Q: How does a binder grip a surface where lysines and arginines surround hydrophobic patches and exposed backbone? The target is the SPOC domain of mouse putative RNA-binding protein 15B, and its partner is a 91-residue minibinder.

Target: LSEYAQTLQLGWNGLLVLKNSCFPTSMHILEGDQGVISGLLKDHPSGSKLTQLKIAQRLRLDQPKLDEVTRRIKQGSPNGYAVLLAIQSTPSGPGAEGMPVVEPGLQRRLLRNLVSYLKQKQAAGVISLPVGGSKGRDNTGMLYAFPPCDFSQQYLQSALRTLGKLEEEHMVIVIVRDT

Starting binder: MSLEEFKFDDDLIENFYKKYKKKSSKLYDKMDSLVNKLGDDYFYIVWDGYFNMEDKIIEDRKNGKTGSSEEYFKILEKAIDELEEKLKEAQ

Structure prediction before any mutation:
């Protein structure tokens, strides 16, 4: 899966964060608009790329919730959404260059640990964008971090055809701009 | 859930951690120490503890209530108790 990700454009790299744990991650564009990624994943005081994406809430993977995500994607198509493949960042892997330093107080863990937790809870991670509040801002949206599931697999059909199966732990990231 | 409701809940929780930074940091350090002894397989207890506390804070606000910080942190302290119990079982 990491080799397949090298065939995709890098959309973002940095640390996924869940409470006191951080997960070095690279996110590679599967479909949608790169401007959504660069525009929503900014640190607004500096205008620079965000280095951390902090999962604030969990979204239960039931059909009404998934239908709402689907509806937002359709309403935002083609320029208001993006879908990315997230994989573990390694020093020699795609997205290793430019990874942020892990701050004191955070403990680095493997992406598979986050994936296993979200699978167990049957949930996606959710992040409101822009980070730090959207008061008075025009460019707002949501990030959903899906574990492997029927919903997220729909975006991985090309990967599945190329590889035969998806053996590495991964996530599918959906970013949707508010309309 | 609306985007505005989601963002309001996030702000509520961030403000709670800002207000009670010292206590929050102390409990985090203790959970971190216990997980380091136990291993990564037990980390779900830490994450569940945080979400359970945060869910209670949000639920109380929706019902027109505000609990004390001591009540909320007892939920996180239950996660510490569970980690301590797991450590005893492993010894």
């Amino acid at each position: 899966l990491s080799e397949y990700a090298q065939t995709l454009q890098l959309g973002w790299n940095g640390l996924l964060v869940l409470k006191n744990s951080c997960f070095p991650t690279s996110m590679h564009i599967l479909e949608g608009d790169q401007g959504v990624i660069s525009g929503l994943l900014k640190d607004h005081p500096s205008g620079s790329k965000l280095t951390q994406l902090k999962i604030a809430q969990r979204l239960r993977l039931d059909q009404p919730k998934l239908d709402e995500v689907t509806r937002r994607i359709k309403q935002g198509s083609p320029n208001g959404y993006a879908v990315l493949l997230a994989i573990q960042s390694t020093p020699s892997g795609p997205g290793a260059e430019g990874m942020p330093v892990v701050e004191p107080g955070l403990q680095r863990r493997l992406l598979r640990n986050l994936v296993s937790y979200l699978k167990q809870k049957q949930a996606a991670g959710v992040i409101s964008l822009p980070v730090g509040g959207s008061k008075g801002r025009d460019n707002t949206g949501m990030l959903y971090a899906f574990p492997p599931c029927d919903f997220s697999q729909q975006y991985l059909q090309s990967a599945l055809r190329t590889l035969g199966k998806l053996e590495e732990e991964h996530m599918v990231i959906v970013i949707v701009r508010d309309t | 859930m609306s985007l505005e409701e989601f963002k309001f809940d996030d702000d509520l929780i961030e403000n709670f951690y800002k207000k009670y930074k010292k206590k929050s940091s102390k409990l985090y350090d203790k959970m971190d120490s216990l997980v380091n002894k136990l291993g990564d397989d037990y980390f779900y207890i830490v994450w569940d503890g945080y979400f359970n506390m945060e869910d209670k804070i949000i639920e109380d606000r929706k019902n027109g209530k505000t609990g004390s910080s001591e009540e909320y942190f007892k939920i996180l302290e239950k996660a510490i108790d569970e980690l301590e119990e797991k450590l005893k079982e492993a010894q």

A: It has to cover nonpolar surface while finding partners for the polar groups it buries. All structures and binding effects here are predicted, not measured. Each variant is compared with the working design, the best so far, which changes only when a variant beats it.

Q: Is Tyr28 to Ser likely to make the binder stickier?

A: Yes, it is predicted to be stickier, and becomes the working design. On helix 2, tyrosine rests against target Asn20, whereas serine hydrogen-bonds to it. Binder Lys7 also reaches target Gly133, and binder Asn36 bonds to target Arg109, so the benefit may be partly indirect.

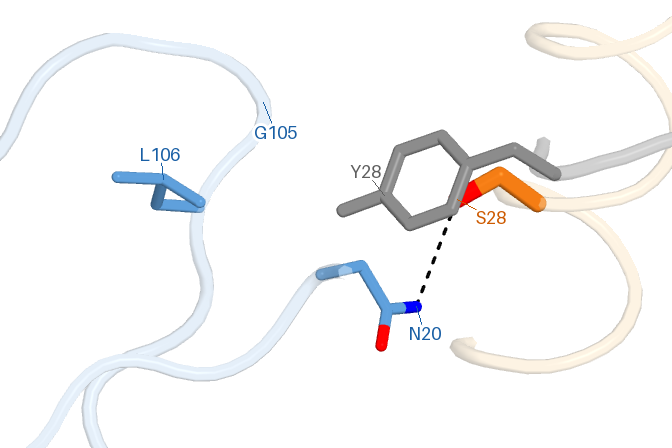
Tyr28 to Ser near target Asn20, with the old side chain gray, the new one orange and target residues blue. Dashes in these pictures mark polar contacts in a single prediction; only those that persist from model to model count as bonds in the text.

Q: Should Phe6 to Glu, Phe43 to Met and Val46 to Tyr go into affinity maturation?

A: They are optional; predicted binding is about the same, so the working design stays. On helix 1, Glu6 keeps target Gln57 and Val126 but loses Ile127 and Ser128. On helix 3, Met43 keeps target Arg109 but loses Asn113. Tyr46 gains a hydrogen bond to target Asn20 as binder Ser28 loses its own. Gains and losses may cancel.

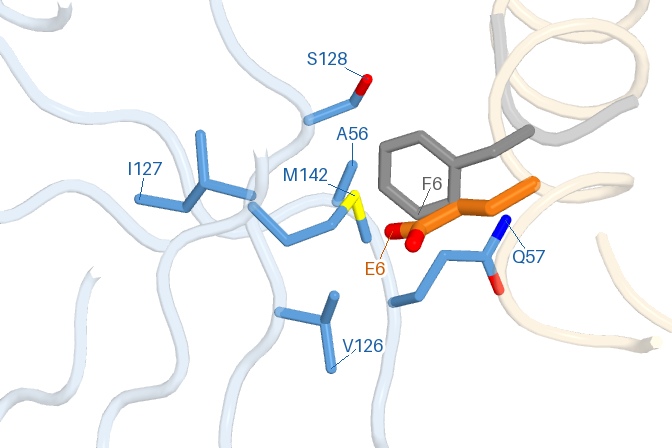
Phe6 to Glu near target Gln57, Val126, Ile127 and Ser128.

Q: What is the verdict on Phe6 to Glu, Trp47 to Tyr and Tyr50 to Ala: tighter, looser or the same?

A: Far looser, by prediction, with no reliable bound arrangement. In the working design, helix 3 seats Trp47 among target Leu18, Lys19, Ser21, Phe23, Asn113 and Tyr117, and lays Tyr50 against that same lysine. Trimming both while removing the Phe6 ring may cost too much nonpolar contact.

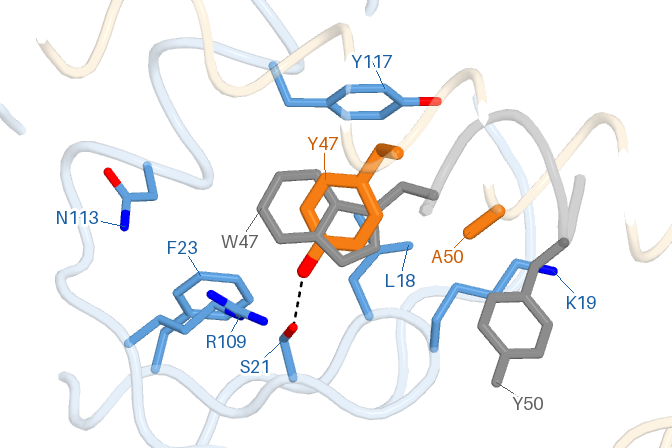
Trp47 to Tyr and Tyr50 to Ala near target Leu18, Lys19 and Tyr117.

Q: Is Glu54 to Trp bad news for binding?

A: Yes, predicted binding is far worse. Glu54, on helix 3, forms a salt bridge with target Lys19, which a bulky neutral ring cannot replace. The variant's placement is uncertain, so lost charge and crowding are both plausible causes.

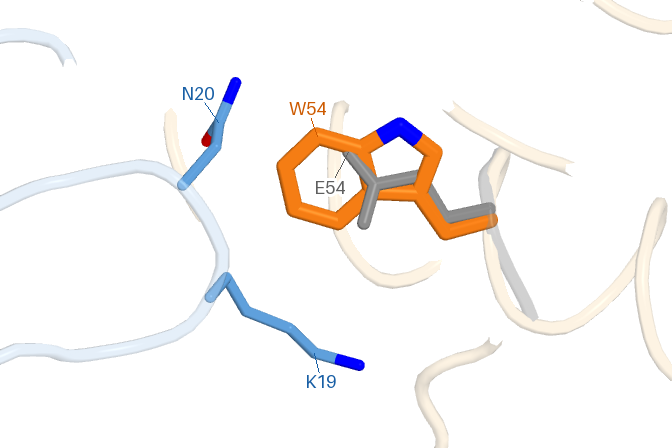
Glu54 to Trp near target Lys19 and Asn20, with the old binder laid onto the new pose.

Q: What do Leu3 to His, Asn36 to Trp and Trp47 to Met do to affinity?

A: They reduce predicted affinity, and the binder shifts. Position 3 on helix 1 leaves target Ser128, Met142 and Asp178 for the strand around Arg58. Trp36 loses the hydrogen bond to target Arg109, and Met47 retains only target Leu18, Lys19 and Tyr117. Flexible methionine may fill that site less well than a ring.

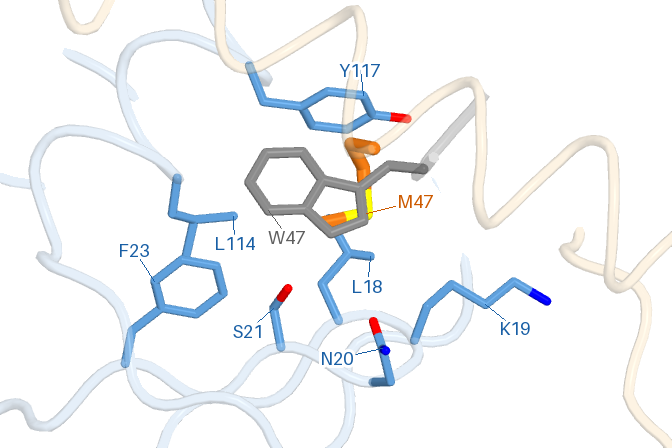
Trp47 to Met near target Leu18, Lys19, Phe23 and Tyr117.

Q: A quick check on Phe6 to Glu, Tyr44 to Lys and Trp47 to Phe: gain, loss or wash?

A: A large predicted loss, with no dependable pose. Binder Tyr44 and Trp47 both lean on target Tyr117 in the working design. Disturbing them along with Phe6 may loosen two helices at once, and lysine may suit this basic surface poorly.

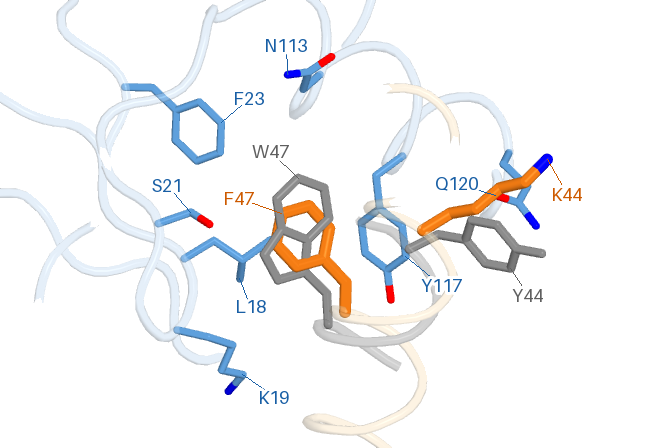
Trp47 to Phe and Tyr44 to Lys near target Phe23, Asn113 and Tyr117.

Q: Are Tyr20 to His, Phe43 to Asn and Tyr50 to Gly likely to make the binder stickier?

A: No, it is predicted to be far less sticky, and cannot be placed reliably. Binder Tyr20, in a loop, has no lasting target contact. Phe43 covers target Arg109 and Asn113, and Tyr50 meets target Lys19, but which substitution matters is unresolved.

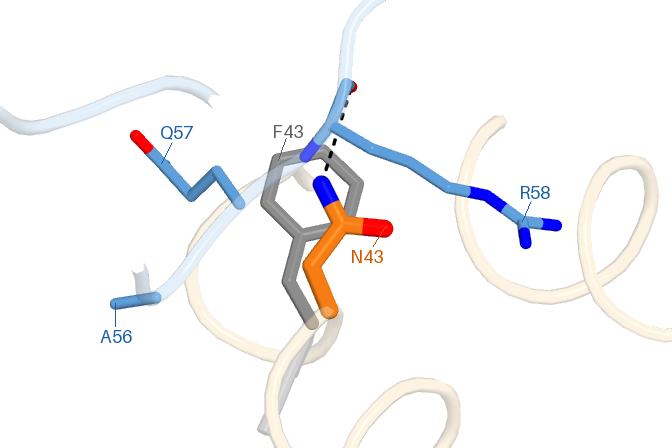
Phe43 to Asn with target Ala56, Gln57 and Arg58, the old binder overlaid on the new pose.

Q: Do Phe6 to Thr, Asp40 to His and Tyr50 to Asp belong in affinity maturation?

A: No; they are predicted to undermine binding severely, leaving no trustworthy pose. The original residues touch the target's Val126 strand, Asn113 and Lys19, respectively. Removing two rings and an acid may weaken both packing and charge attraction.

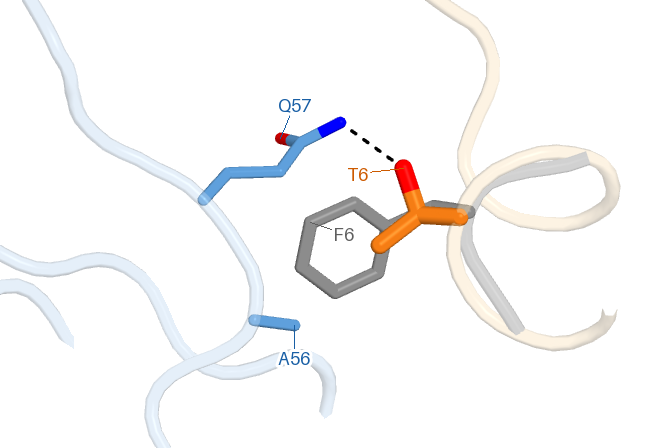
Phe6 to Thr near target Ala56 and Gln57, the old binder overlaid on the new pose.

Q: Tighter, looser or the same with Lys7 to Asp, Phe43 to Trp and Val46 to Arg?

A: Much looser in the prediction, with no settled pose. Lys7 on helix 1 lies against target Ser128 and Gly133, and an acid there might repel target Asp178. Trp43 could crowd target Arg109, while Arg46 adds positive charge facing a basic surface.

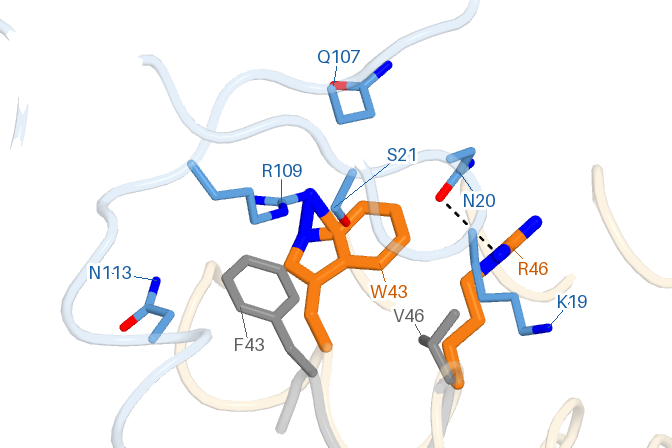
Phe43 to Trp and Val46 to Arg near target Lys19, Asn20 and Arg109.

Q: Are Lys7 to Arg, Ser28 to Tyr and Tyr50 to Gly bad news?

A: No, they are very good news: predicted binding is far better, and this becomes the working design. Arg7 hydrogen-bonds to target Ser134 and the backbone of Leu129 and Gly141, and pairs with Asp178. The restored Tyr28 touches target Lys19 and Asn20, while Gly50 only grazes that lysine. Arginine's branched array of hydrogen-bond donors plausibly helps, though its contribution is not isolated.

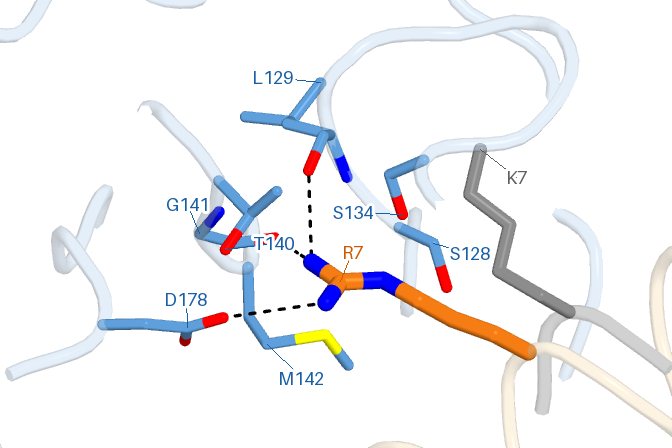
Lys7 to Arg among target Leu129, Ser134, Gly141 and Asp178.

Q: What does Leu3 to Ile do to affinity?

A: It leaves predicted affinity about where it is, and is not adopted here. Isoleucine keeps leucine's contact with target Met142 and adds Arg72 and Asp178, without evident benefit.

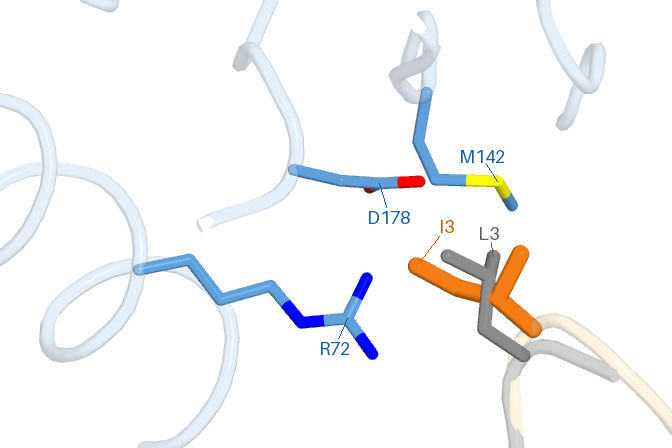
Leu3 to Ile near target Arg72, Met142 and Asp178.

Q: Gain, loss or wash for Arg7 to Asp, Asp40 to Asn and Trp47 to Leu?

A: Probably a loss in computed binding, with the binder sitting differently. Asp7 abandons arginine's network for target Lys19. On helix 3, Asn40 trades a salt bridge with target Arg112 for hydrogen bonds, and Leu47 touches only target Arg109 and Tyr117. The original pose may have lost its anchors.

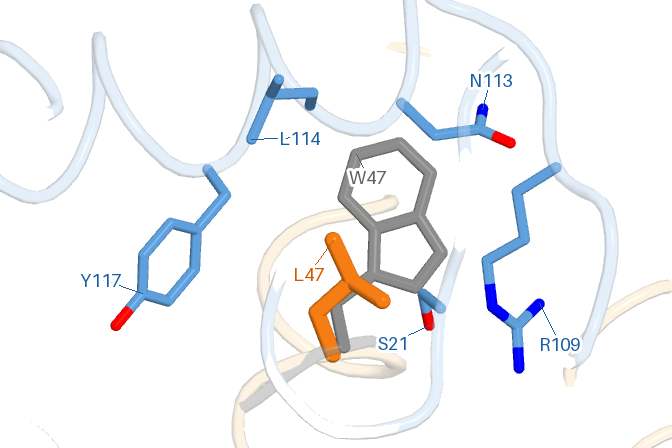
Trp47 to Leu near target Arg109 and Tyr117, the old binder overlaid on the new pose.

Q: Are Leu3 to Ile, Phe43 to Ala and Val46 to Glu likely to make it stickier?

A: Yes, predicted binding improves, and all three enter the working design. Ile3 adds target Arg72, Ala43 still touches target Arg109, and Glu46 brushes target Lys19 and Asn20. Binder Asp40 switches its salt bridge from target Arg112 to Arg109. Since Ile3 alone changes little, the room left by alanine or the added negative charge may be responsible.

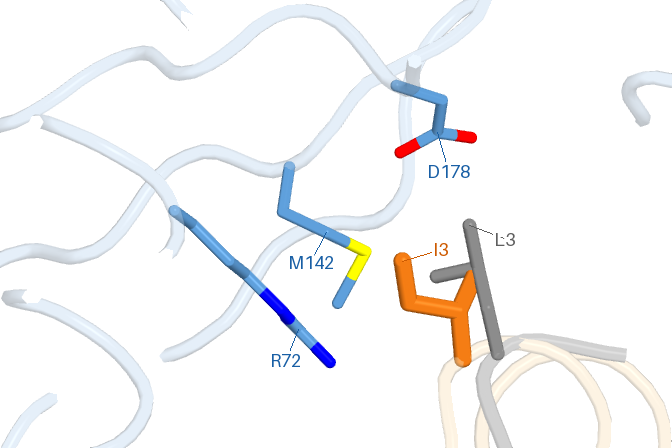
Leu3 to Ile beside target Arg72, Met142 and Asp178.

Q: Should Trp47 to Tyr go into affinity maturation?

A: It is optional; predicted binding is about the same, so tryptophan stays. Tyrosine loses target Phe23 but keeps most neighbors, including the hydrogen bond to Ser21, and adds one to Asn113. A smaller polar aromatic apparently suffices here.

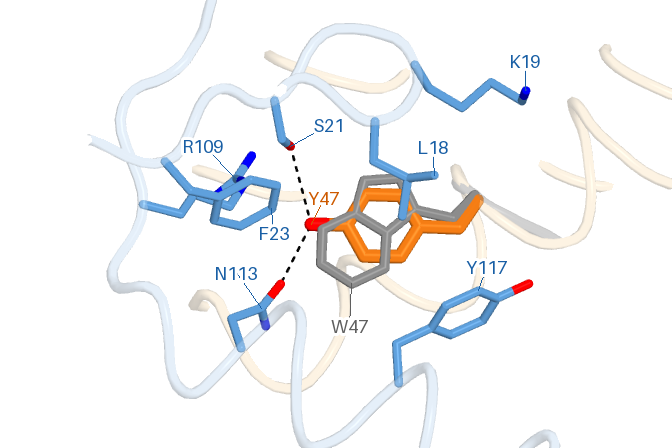
Trp47 to Tyr among target Ser21, Phe23, Asn113 and Tyr117.

Q: What is the verdict on Arg7 to Lys, Asp32 to Ser and Thr66 to Ser?

A: Much the same predicted binding, so none is kept. Lys7 lacks the backbone hydrogen bonds but retains target Ser134 and Asp178, suggesting that arginine is not essential. Ser32 on helix 2 preserves contacts with target Asn20 and Gln107, and loop position 66 makes no regular contact either way.

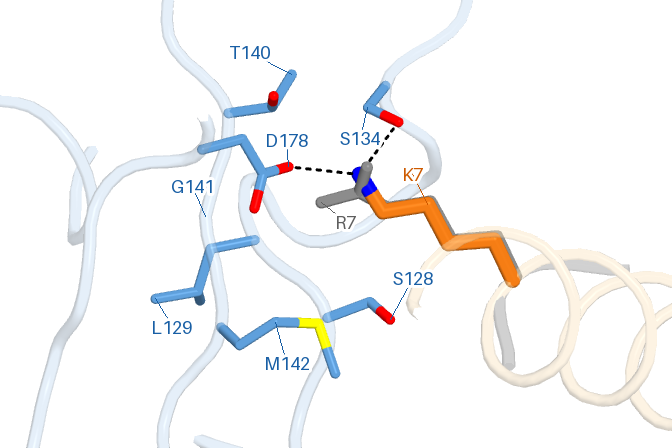
Arg7 to Lys near target Ser128, Ser134 and Asp178.

Q: Is Asp40 to Tyr bad news for binding?

A: Yes, predicted binding is worse. Tyrosine touches target Leu110 but gives up the salt bridge with Arg109, and binder Arg7 loses its bonds to target Gly141 and Asp178. The new nonpolar contact apparently cannot repay those losses.

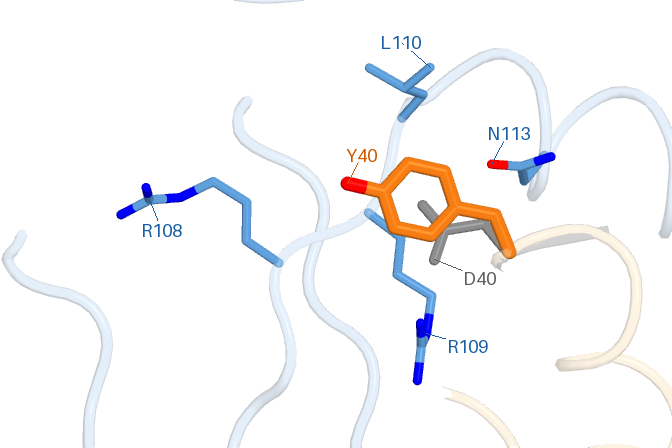
Asp40 to Tyr near target Arg109 and Leu110.

Q: Which design is best overall?

A: The one carrying Leu3 to Ile, Lys7 to Arg, Phe43 to Ala, Val46 to Glu and Tyr50 to Gly, which is predicted to bind far better than the start.

Final binder: MSIEEFRFDDDLIENFYKKYKKKSSKLYDKMDSLVNKLGDDYAYIEWDGGFNMEDKIIEDRKNGKTGSSEEYFKILEKAIDELEEKLKEAQ

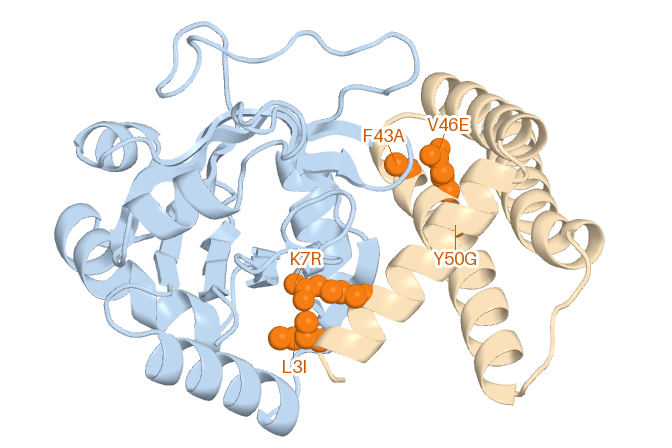
The final complex, with the target pale blue, the binder pale orange and side chains that differ from the start as orange spheres.

Q: What does this target want from a binder?

A: The predictions favor aromatics bordered by acids on helix 3. Trp or Tyr at binder position 47, flanked by Tyr44 and Phe51, covers the target's Leu18 and Tyr117 patch. Binder Asp40 pairs with target Arg109, Glu54 with target Lys19, and Asp48 and Asp55 with target Arg58. Binder positions 43 and 50 can be small, depending on the accompanying substitutions.

On helix 1, they favor Leu or Ile at 3 against target Met142, and Arg or Lys at 7 facing target Asp178. Binder Phe6 covers target Val126, though one combination tolerates its loss. They argue against replacing Asp40 or Glu54 with bulky neutral rings and, less firmly because those substitutions come in groups, against an acid at 7 or a nonaromatic side chain at 47.